The target is the crossover junction endodeoxyribonuclease RuvC of Rickettsia typhi: MIVLGIDPALGNLGWALVAKEYTKLKYLASGTIKTHSKDEIHNRLAFINSTLEKVILKYQPNIAAIEETFINTNSVTSLKLGYARGAIMSLIGRYNLNMQEFKPNTVKKTVTGYGHAKKEQILYMIKHLIPGTDLITNSDEADAVALAYTSLVTKKY

The starting binder is a 115-residue nanobody: QLQLVESGGGLVQAGGSMRLSCAASRNVEFFEMGWHRQAPGKQRELVAKIVDDILNYADSVKGRFTISRDNTKNTVYLQMNSLKVEDTAVYYCAAYDSEEQRTYWGQGTQVTVSS

The two are predicted to dock like this:
């Protein structure tokens, strides 16, 4: 069972791959996808998708775990996040991955025991929960790992 | 076991260029490979990493530094251009083997950028 965790963002997207083999969790890889606000939106989305496609082809995940977002206002920032999420979901569908969404507080509670955990607490806890994550220092990567972890320890059926 | 040996460090003028090499003692084609640095009094930070052909850079070096690898030589490179005094640090090669779930570090190489 291999989970691709995705922390959606147009500017700094985090991704991570975590496997579960029997009872052991196994960190495979993680990274970020960065785009610039000066670039055209369709080119930024295309770059995100082409990079995530390489990850999918390389690691062959079974599940994509994405942060669930509540957008209550029609702001420019909320709209651009919606574009990024839509592009990512379209890619997930093209590869027939099982998609799971998790609320931010659910992920925080699963990883730290507290629904309002700070980003430093998330980073600290993943290093104790998943062997091999000691090189991760970026909070977007850590959030992606936390999403993948949450998927692997949460009952799905 | 895996051994990582860095080379290419030294003294360079600001605005100059330098290339670091990290030679691995065996095949690292499927490893997450990266360069980290530690300036005096600071925590070690990621500079660049390569996972397959997916590249990540710290914001402070993007556009100036390029990570690459040559799998036929089991070697990872860091090309550093437009060097700044702030780039002064010990640079460490790191490798993660997901099969063994192990992280390996090189000994580090000093890079000093003078104004």
């Amino acid at each position: 069972m291999i989970v691709l965790g995705i922390d959606p963002a147009l500017g700094n997207l985090g991704w991570a791959l975590v496997a579960k083999e029997y009872t052991k969790l196994k960190y495979l890889a993680s990274g970020t996808i960065k785009t610039h606000s000066k670039d055209e939106i369709h080119n930024r989305l295309a770059f995100i998708n082409s990079t995530l496609e390489k990850v999918i082809l390389k690691y062959q995940p079974n599940i994509a775990a994405i942060e669930e977002t509540f957008i209550n206002t029609n702001s420019v920032t909320s709209l651009k996040l919606g574009y990024a999420r839509g592009a990512i979901m379209s890619l997930i569908g093209r590869y027939n991955l099982n998609m799971q969404e998790f609320k931010p507080n659910t992920v925080k509670k699963t990883v730290t025991g507290y629904g309002h955990a700070k980003k430093e607490q998330i980073l600290y806890m993943i290093k104790h929960l998943i062997p091999g994550t000691d090189l991760i220092t970026n909070s977007d990567e850590a959030d992606a790992v936390a999403l993948a972890y949450t998927s692997l320890v949460t009952k799905k059926y | 076991q895996l051994q990582l040996v860095e080379s290419g460090g030294g003294l360079v003028q600001a605005g100059g260029s330098m290339r670091l090499s990290c030679a691995a003692s065996r095949n690292v084609e499927f490893f997450e490979m990266g360069w980290h640095r530690q300036a005096p009094g600071k925590q070690r930070e990621l500079v660049a990493k390569i996972v397959d052909d997916i590249l990540n850079y710290a914001d402070s070096v993007k556009g100036r530094f390029t990570i690459s690898r040559d799998n036929t030589k089991n070697t990872v490179y860091l090309q550093m251009n437009s060097l700044k005094v702030e780039d002064t640090a010990v640079y460490y090669c790191a490798a993660y083997d997901s099969e063994e779930q192990r992280t390996y570090w090189g000994q580090g190489t000093q890079v000093t950028v003078s104004s």

The site centres on the target's strand residues from Lys24 to Lys34, together with Trp15, a helical face bearing Lys54, Lys58 and Tyr59, a loop bearing Gly132, Asp134 and Leu135, and the helical residue Glu141. The nanobody meets it mainly through its CDR2 and CDR3 loops and several framework residues. Numbering is sequential along each chain and follows no antibody scheme. All structures and binding effects here are computed, and experiments might show something different.

Round 1 changes binder alanine 94 to phenylalanine, and the predicted verdict on binding is steady. Either side chain at this CDR3 position rests against target Leu135. New polar contacts appear elsewhere, while binder Thr103 loses its hydrogen bond to target Asp134. The ring seems to fit without adding anything overall, and the starting sequence remains the working design.

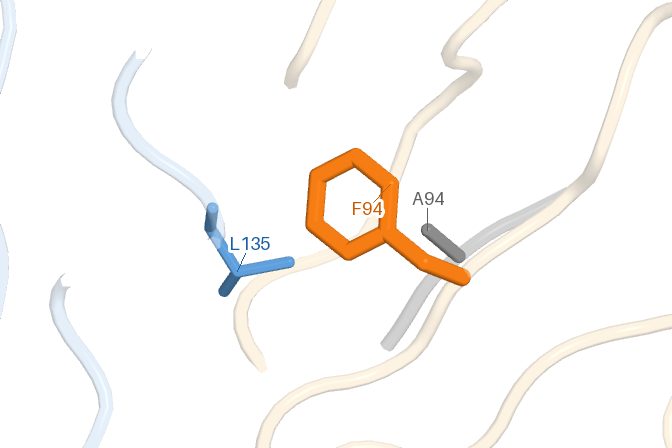
Alanine 94 to phenylalanine beside target Leu135, with the old side chain gray, the new one orange and the target blue. Throughout, dashed lines are the polar contacts of just the one model drawn; the discussion ignores those that don't recur across predictions.

With binder phenylalanine 31 changed to alanine in round 2, predicted binding rises. Neither residue at this CDR1 position keeps a contact with the target, but binder Val51 now lies against target Trp15. Removing the bulky ring may let the neighbouring loops settle differently, although the contacts do not establish this. Ala31 enters the working design.

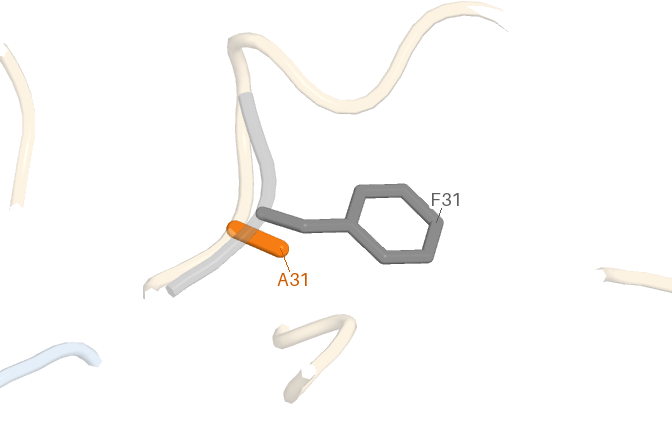
Phenylalanine 31 to alanine, with no target residue near enough to draw.

After round 3 changes asparagine 56 to aspartate in CDR2, the binder is predicted to hold the target slightly more tightly than the working design does. Aspartate keeps the packing on target Gly31 and Thr32 and the hydrogen bond to the Thr32 backbone. It adds a hydrogen bond to the Thr32 side chain and a salt bridge with target Lys34, which gives up its bridge to binder Asp59. That exchange, and the like charge of target Glu141 nearby, may limit the gain. Asp56 is carried forward.

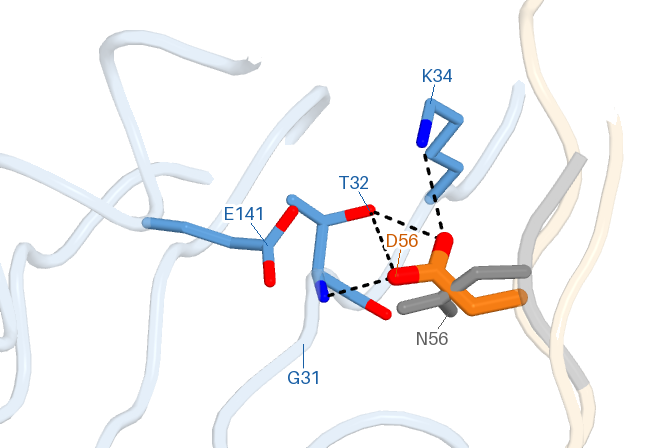
Asparagine 56 to aspartate, with target Gly31, Thr32, Lys34 and Glu141.

Round 4 changes binder lysine 49 to tyrosine and tyrosine 96 to tryptophan, and predicted affinity is severely compromised. Lys49 in CDR2 normally bonds to the backbone of target Ser30 and pairs with target Glu141. Tyr96 in CDR3 bonds to the backbone of target Tyr27 and lies against Tyr27, Gly132 and Leu135. The variant cannot be placed reliably on the target. Lost charge and added bulk are both plausible causes, but neither replacement can be singled out, and both are dropped.

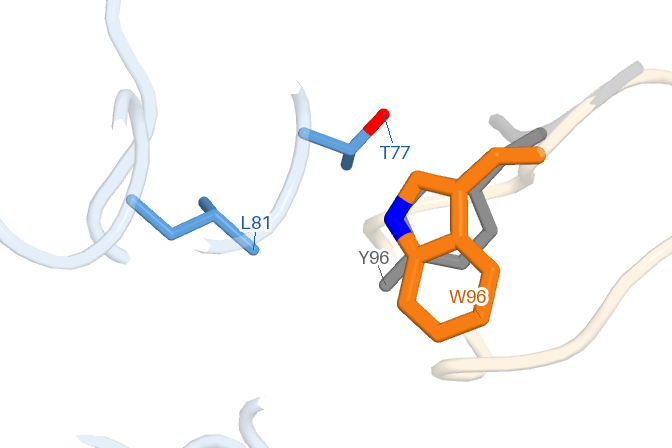
Tyrosine 96 to tryptophan, with the old binder laid onto the new pose and target Thr77 and Leu81 drawn.

In the round 5 model, changing serine 98 to glutamine appears to leave the binder no better or worse at binding. The longer CDR3 side chain still touches target Leu28 and now bonds to its backbone. Binder Asp52 gains contacts with target Lys58 and Tyr59, but binder Glu99 loses its salt bridge with target Lys26. Gains and losses may cancel, and Ser98 stays.

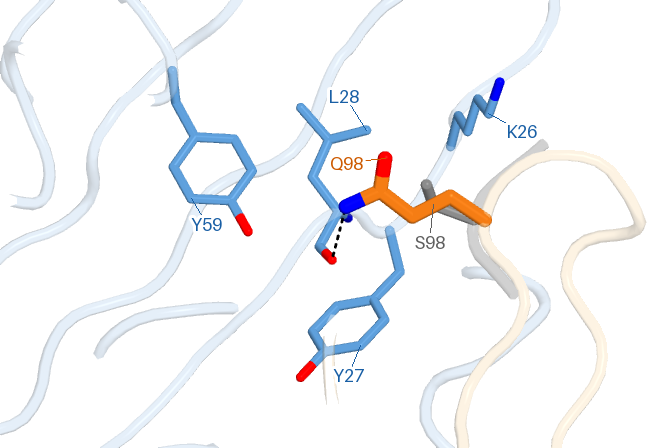
Serine 98 to glutamine, with target Lys26, Tyr27, Leu28 and Tyr59.

For round 6, binder isoleucine 54 to leucine, the computed verdict is steady binding. Isoleucine reaches from CDR2 to Thr51 and Lys54 on the target helix, whereas leucine meets only Thr51. The branching of this hydrophobic side chain seems to matter little, and the working design is unchanged.

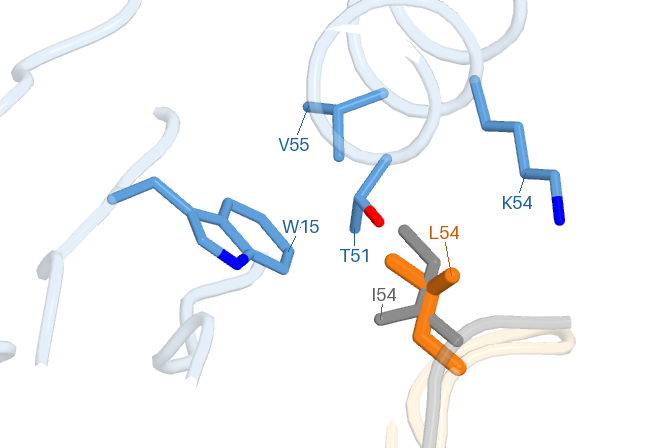
Isoleucine 54 to leucine, with target Trp15, Thr51, Lys54 and Val55.

With binder threonine 103 changed to asparagine in round 7, modelled binding stays level. This CDR3 residue remains against target Leu135, and its hydrogen bond moves from target Asp134 to the backbone of Gly132. The trade looks even, and the replacement is not kept.

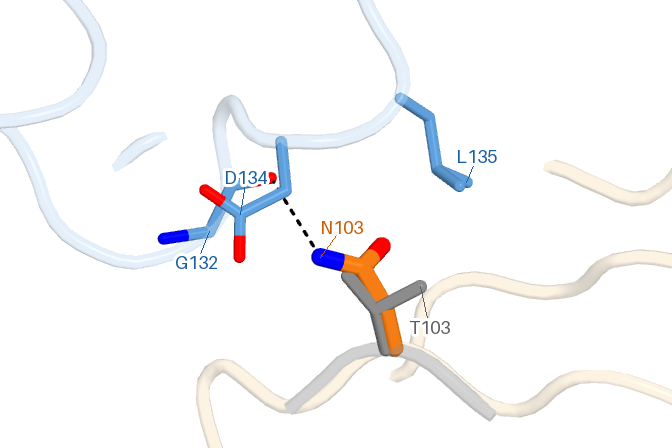
Threonine 103 to asparagine, with target Gly132, Asp134 and Leu135.

After round 8 changes aspartate 53 to glycine and serine 98 to alanine, the binder is expected to hold on about as tightly as the working design does. Asp53 in CDR2 only grazes target Lys54, and glycine makes no lasting contact. Alanine, like serine, sits against target Leu28. Little seems to depend on the atoms removed, and neither replacement is retained.

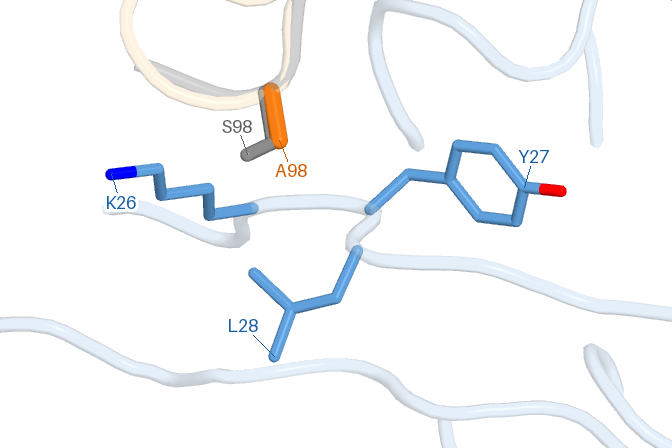
Serine 98 to alanine, with target Lys26, Tyr27 and Leu28.

Round 9 changes binder tyrosine 96 to isoleucine, and computed affinity is badly compromised. No dependable bound arrangement emerges. Isoleucine has no hydroxyl to offer the backbone of target Tyr27, and it probably cannot span target Tyr27, Gly132 and Leu135 as the ring does. Because it is made alone, this replacement points directly to the importance of Tyr96, which stays.

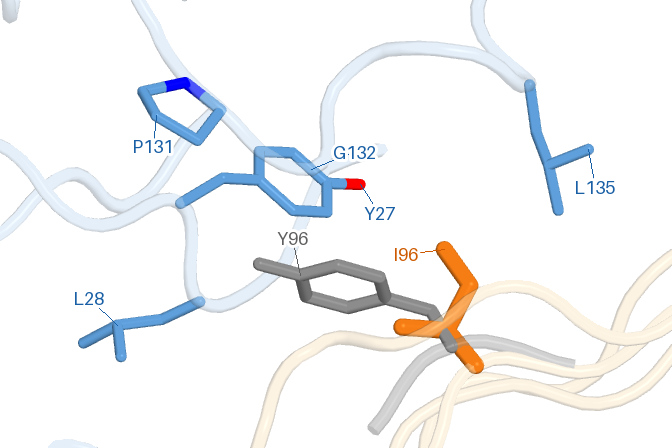
Tyrosine 96 to isoleucine, with target Tyr27, Leu28, Pro131, Gly132 and Leu135.

In the round 10 model, changing aspartate 56 to arginine appears to leave the binder far worse at binding. Its position on the target becomes uncertain. Arginine could in principle pair with target Glu141, but it brings a long, positive side chain to where aspartate bonds to target Thr32 and pairs with Lys34. Crowding and repulsion from that lysine are likely explanations. Asp56 remains.

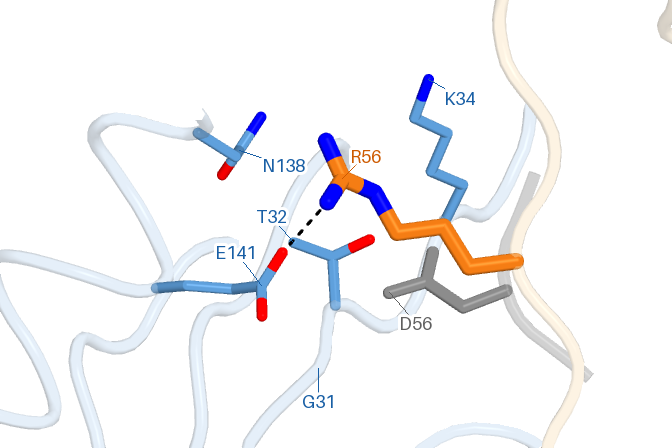
Aspartate 56 to arginine, with target Gly31, Thr32, Lys34, Asn138 and Glu141.

For round 11, binder aspartate 53 to glutamate, the predicted verdict is steady binding. The longer acid finds no stable partner in place of aspartate's marginal contact with target Lys54. As with glycine, the result suggests a peripheral position, and Asp53 stays.

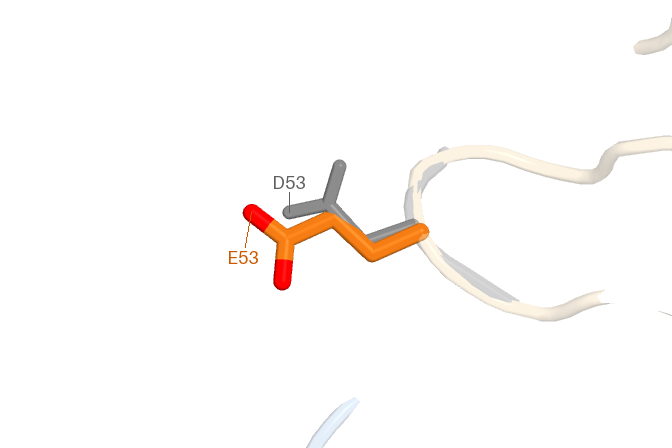
Aspartate 53 to glutamate, with no target residue within drawing range.

With binder glutamate 99 changed to glutamine in round 12, computed binding stays level. The salt bridge from this CDR3 residue to target Lys26 fades to a glancing contact, while binder Asp52 pairs with target Lys58. The Glu99 bridge also disappears in several earlier neutral rounds, so it seems dispensable. The replacement is not adopted.

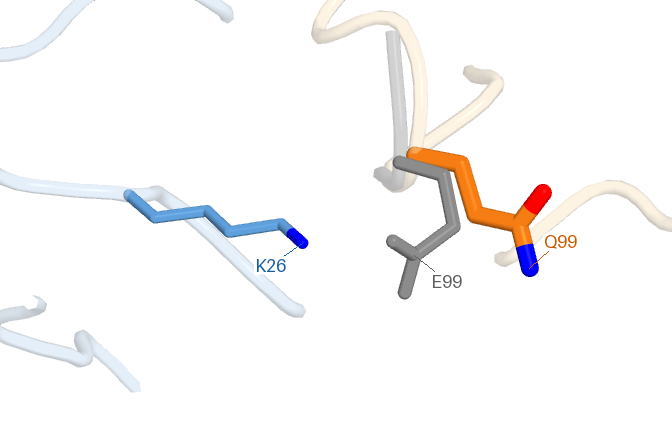
Glutamate 99 to glutamine, with target Lys26.

After round 13 changes valine 28 to isoleucine and serine 98 to alanine, the binder's predicted hold is about as tight as the working design's. Neither valine nor isoleucine at this CDR1 position engages the target consistently, and Ala98 again preserves the contact with target Leu28. The working design stands.

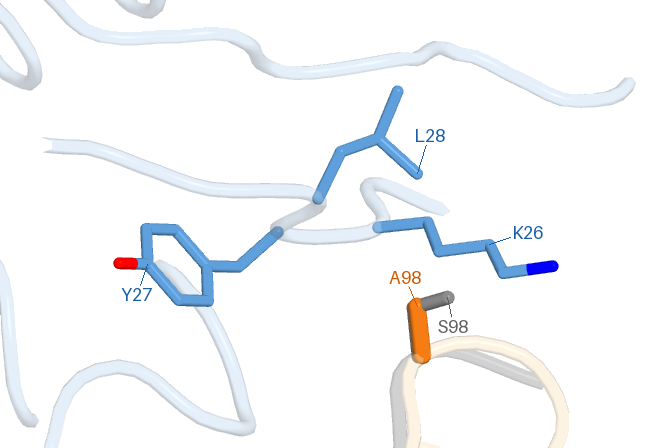
Serine 98 to alanine, beside target Lys26, Tyr27 and Leu28.

Round 14 combines binder serine 98 to alanine with threonine 103 to serine, and predicted affinity is slightly improved. Ala98 now only brushes target Lys26, Tyr27 and Leu28. Ser103 stays against target Leu135 but lacks threonine's hydrogen bond to Asp134. Elsewhere, binder Ile54 meets target Val55 and binder Ala94 meets target Leu135. The contacts do not clearly explain the gain. Ala98 has been neutral in other pairings, but Ser103 is untested alone, so the credit goes to the pair and both are carried forward.

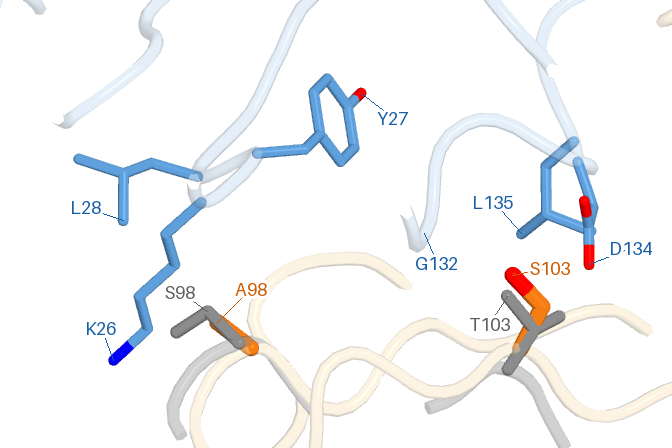
Threonine 103 to serine and serine 98 to alanine, with target Lys26 to Leu28, Gly132, Asp134 and Leu135.

In the round 15 model, changing alanine 98 to glutamine and glutamine 101 to methionine appears to leave binding no better or worse. Binder Gln98 again bonds to the backbone of target Leu28. Binder Met101, also in CDR3, keeps the packing on target Lys26 but loses glutamine's hydrogen bonds to target Lys24 and the Leu25 backbone. These effects may offset each other, and neither replacement is kept.

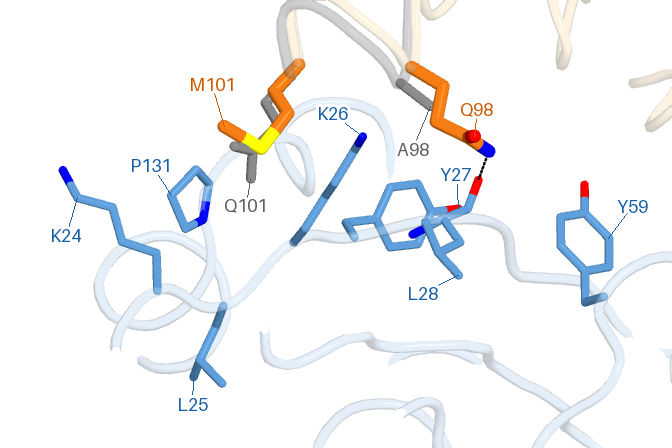
Glutamine 101 to methionine and alanine 98 to glutamine, with target Lys24 to Leu28, Tyr59 and Pro131.

For round 16, binder glutamate 32 to isoleucine, the computed verdict is slightly improved binding. This CDR1 position exchanges a hydrogen bond to target Tyr27 for packing against target Ala29, and binder Val51 gains contact with target Tyr59. A nonpolar side chain may suit this patch better than a carboxylate, which is costly to remove from water. Ile32 is kept.

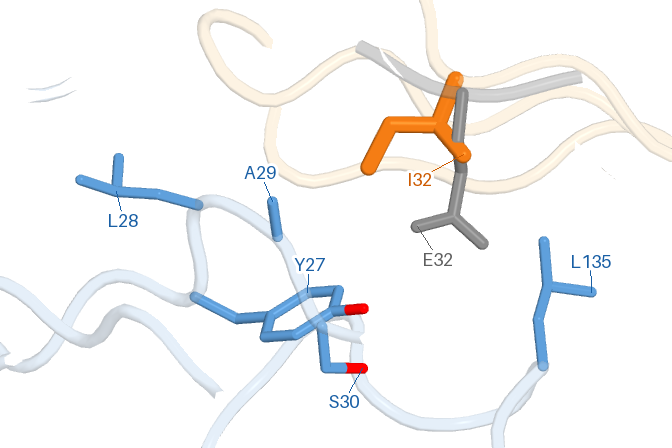
Glutamate 32 to isoleucine, with target Tyr27 to Ser30 and Leu135.

The best design overall carries Ala31, Ile32, Asp56, Ala98 and Ser103, and is predicted to bind far better than the starting nanobody: QLQLVESGGGLVQAGGSMRLSCAASRNVEFAIMGWHRQAPGKQRELVAKIVDDILDYADSVKGRFTISRDNTKNTVYLQMNSLKVEDTAVYYCAAYDAEEQRSYWGQGTQVTVSS

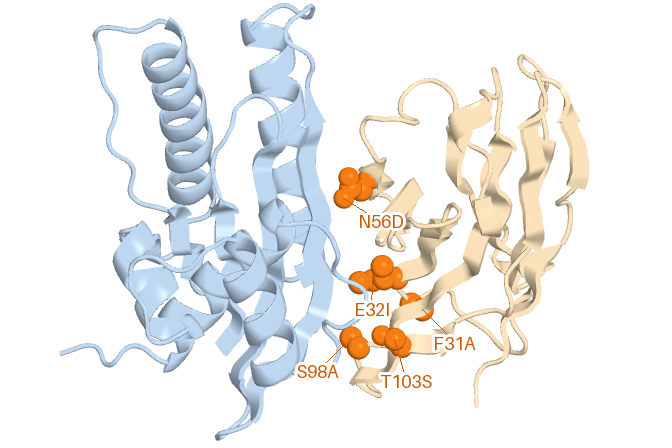
The final complex, with the target pale blue, the binder pale orange and the side chains that differ from the start as orange spheres.

The predictions favor a binder that hydrogen-bonds to the target backbone between Leu25 and Lys34 from both CDR2 and CDR3. The clearest preferences are tyrosine at binder position 96, spanning target Tyr27 and Gly132, and a short hydrogen-bond acceptor at 56, preferably aspartate, facing target Thr32 and Lys34. Binder Lys49, paired with target Glu141, also looks worth keeping, although it is never replaced alone.

Around these residues, the predictions favor a small side chain at binder position 31, a hydrophobic one at 32, and alanine at 98 together with serine at 103, which bonds to target Asp134 in the final model. Nonpolar packing comes from binder Val51 and Ile54 near target Trp15 and the helix, and from binder Ala94 and Trp105 on target Leu135. The replacements tried at binder positions 28, 53, 54, 94, 99 and 101 bring no predicted benefit. The changes to avoid are isoleucine at 96, arginine at 56, and tyrosine at 49 combined with tryptophan at 96.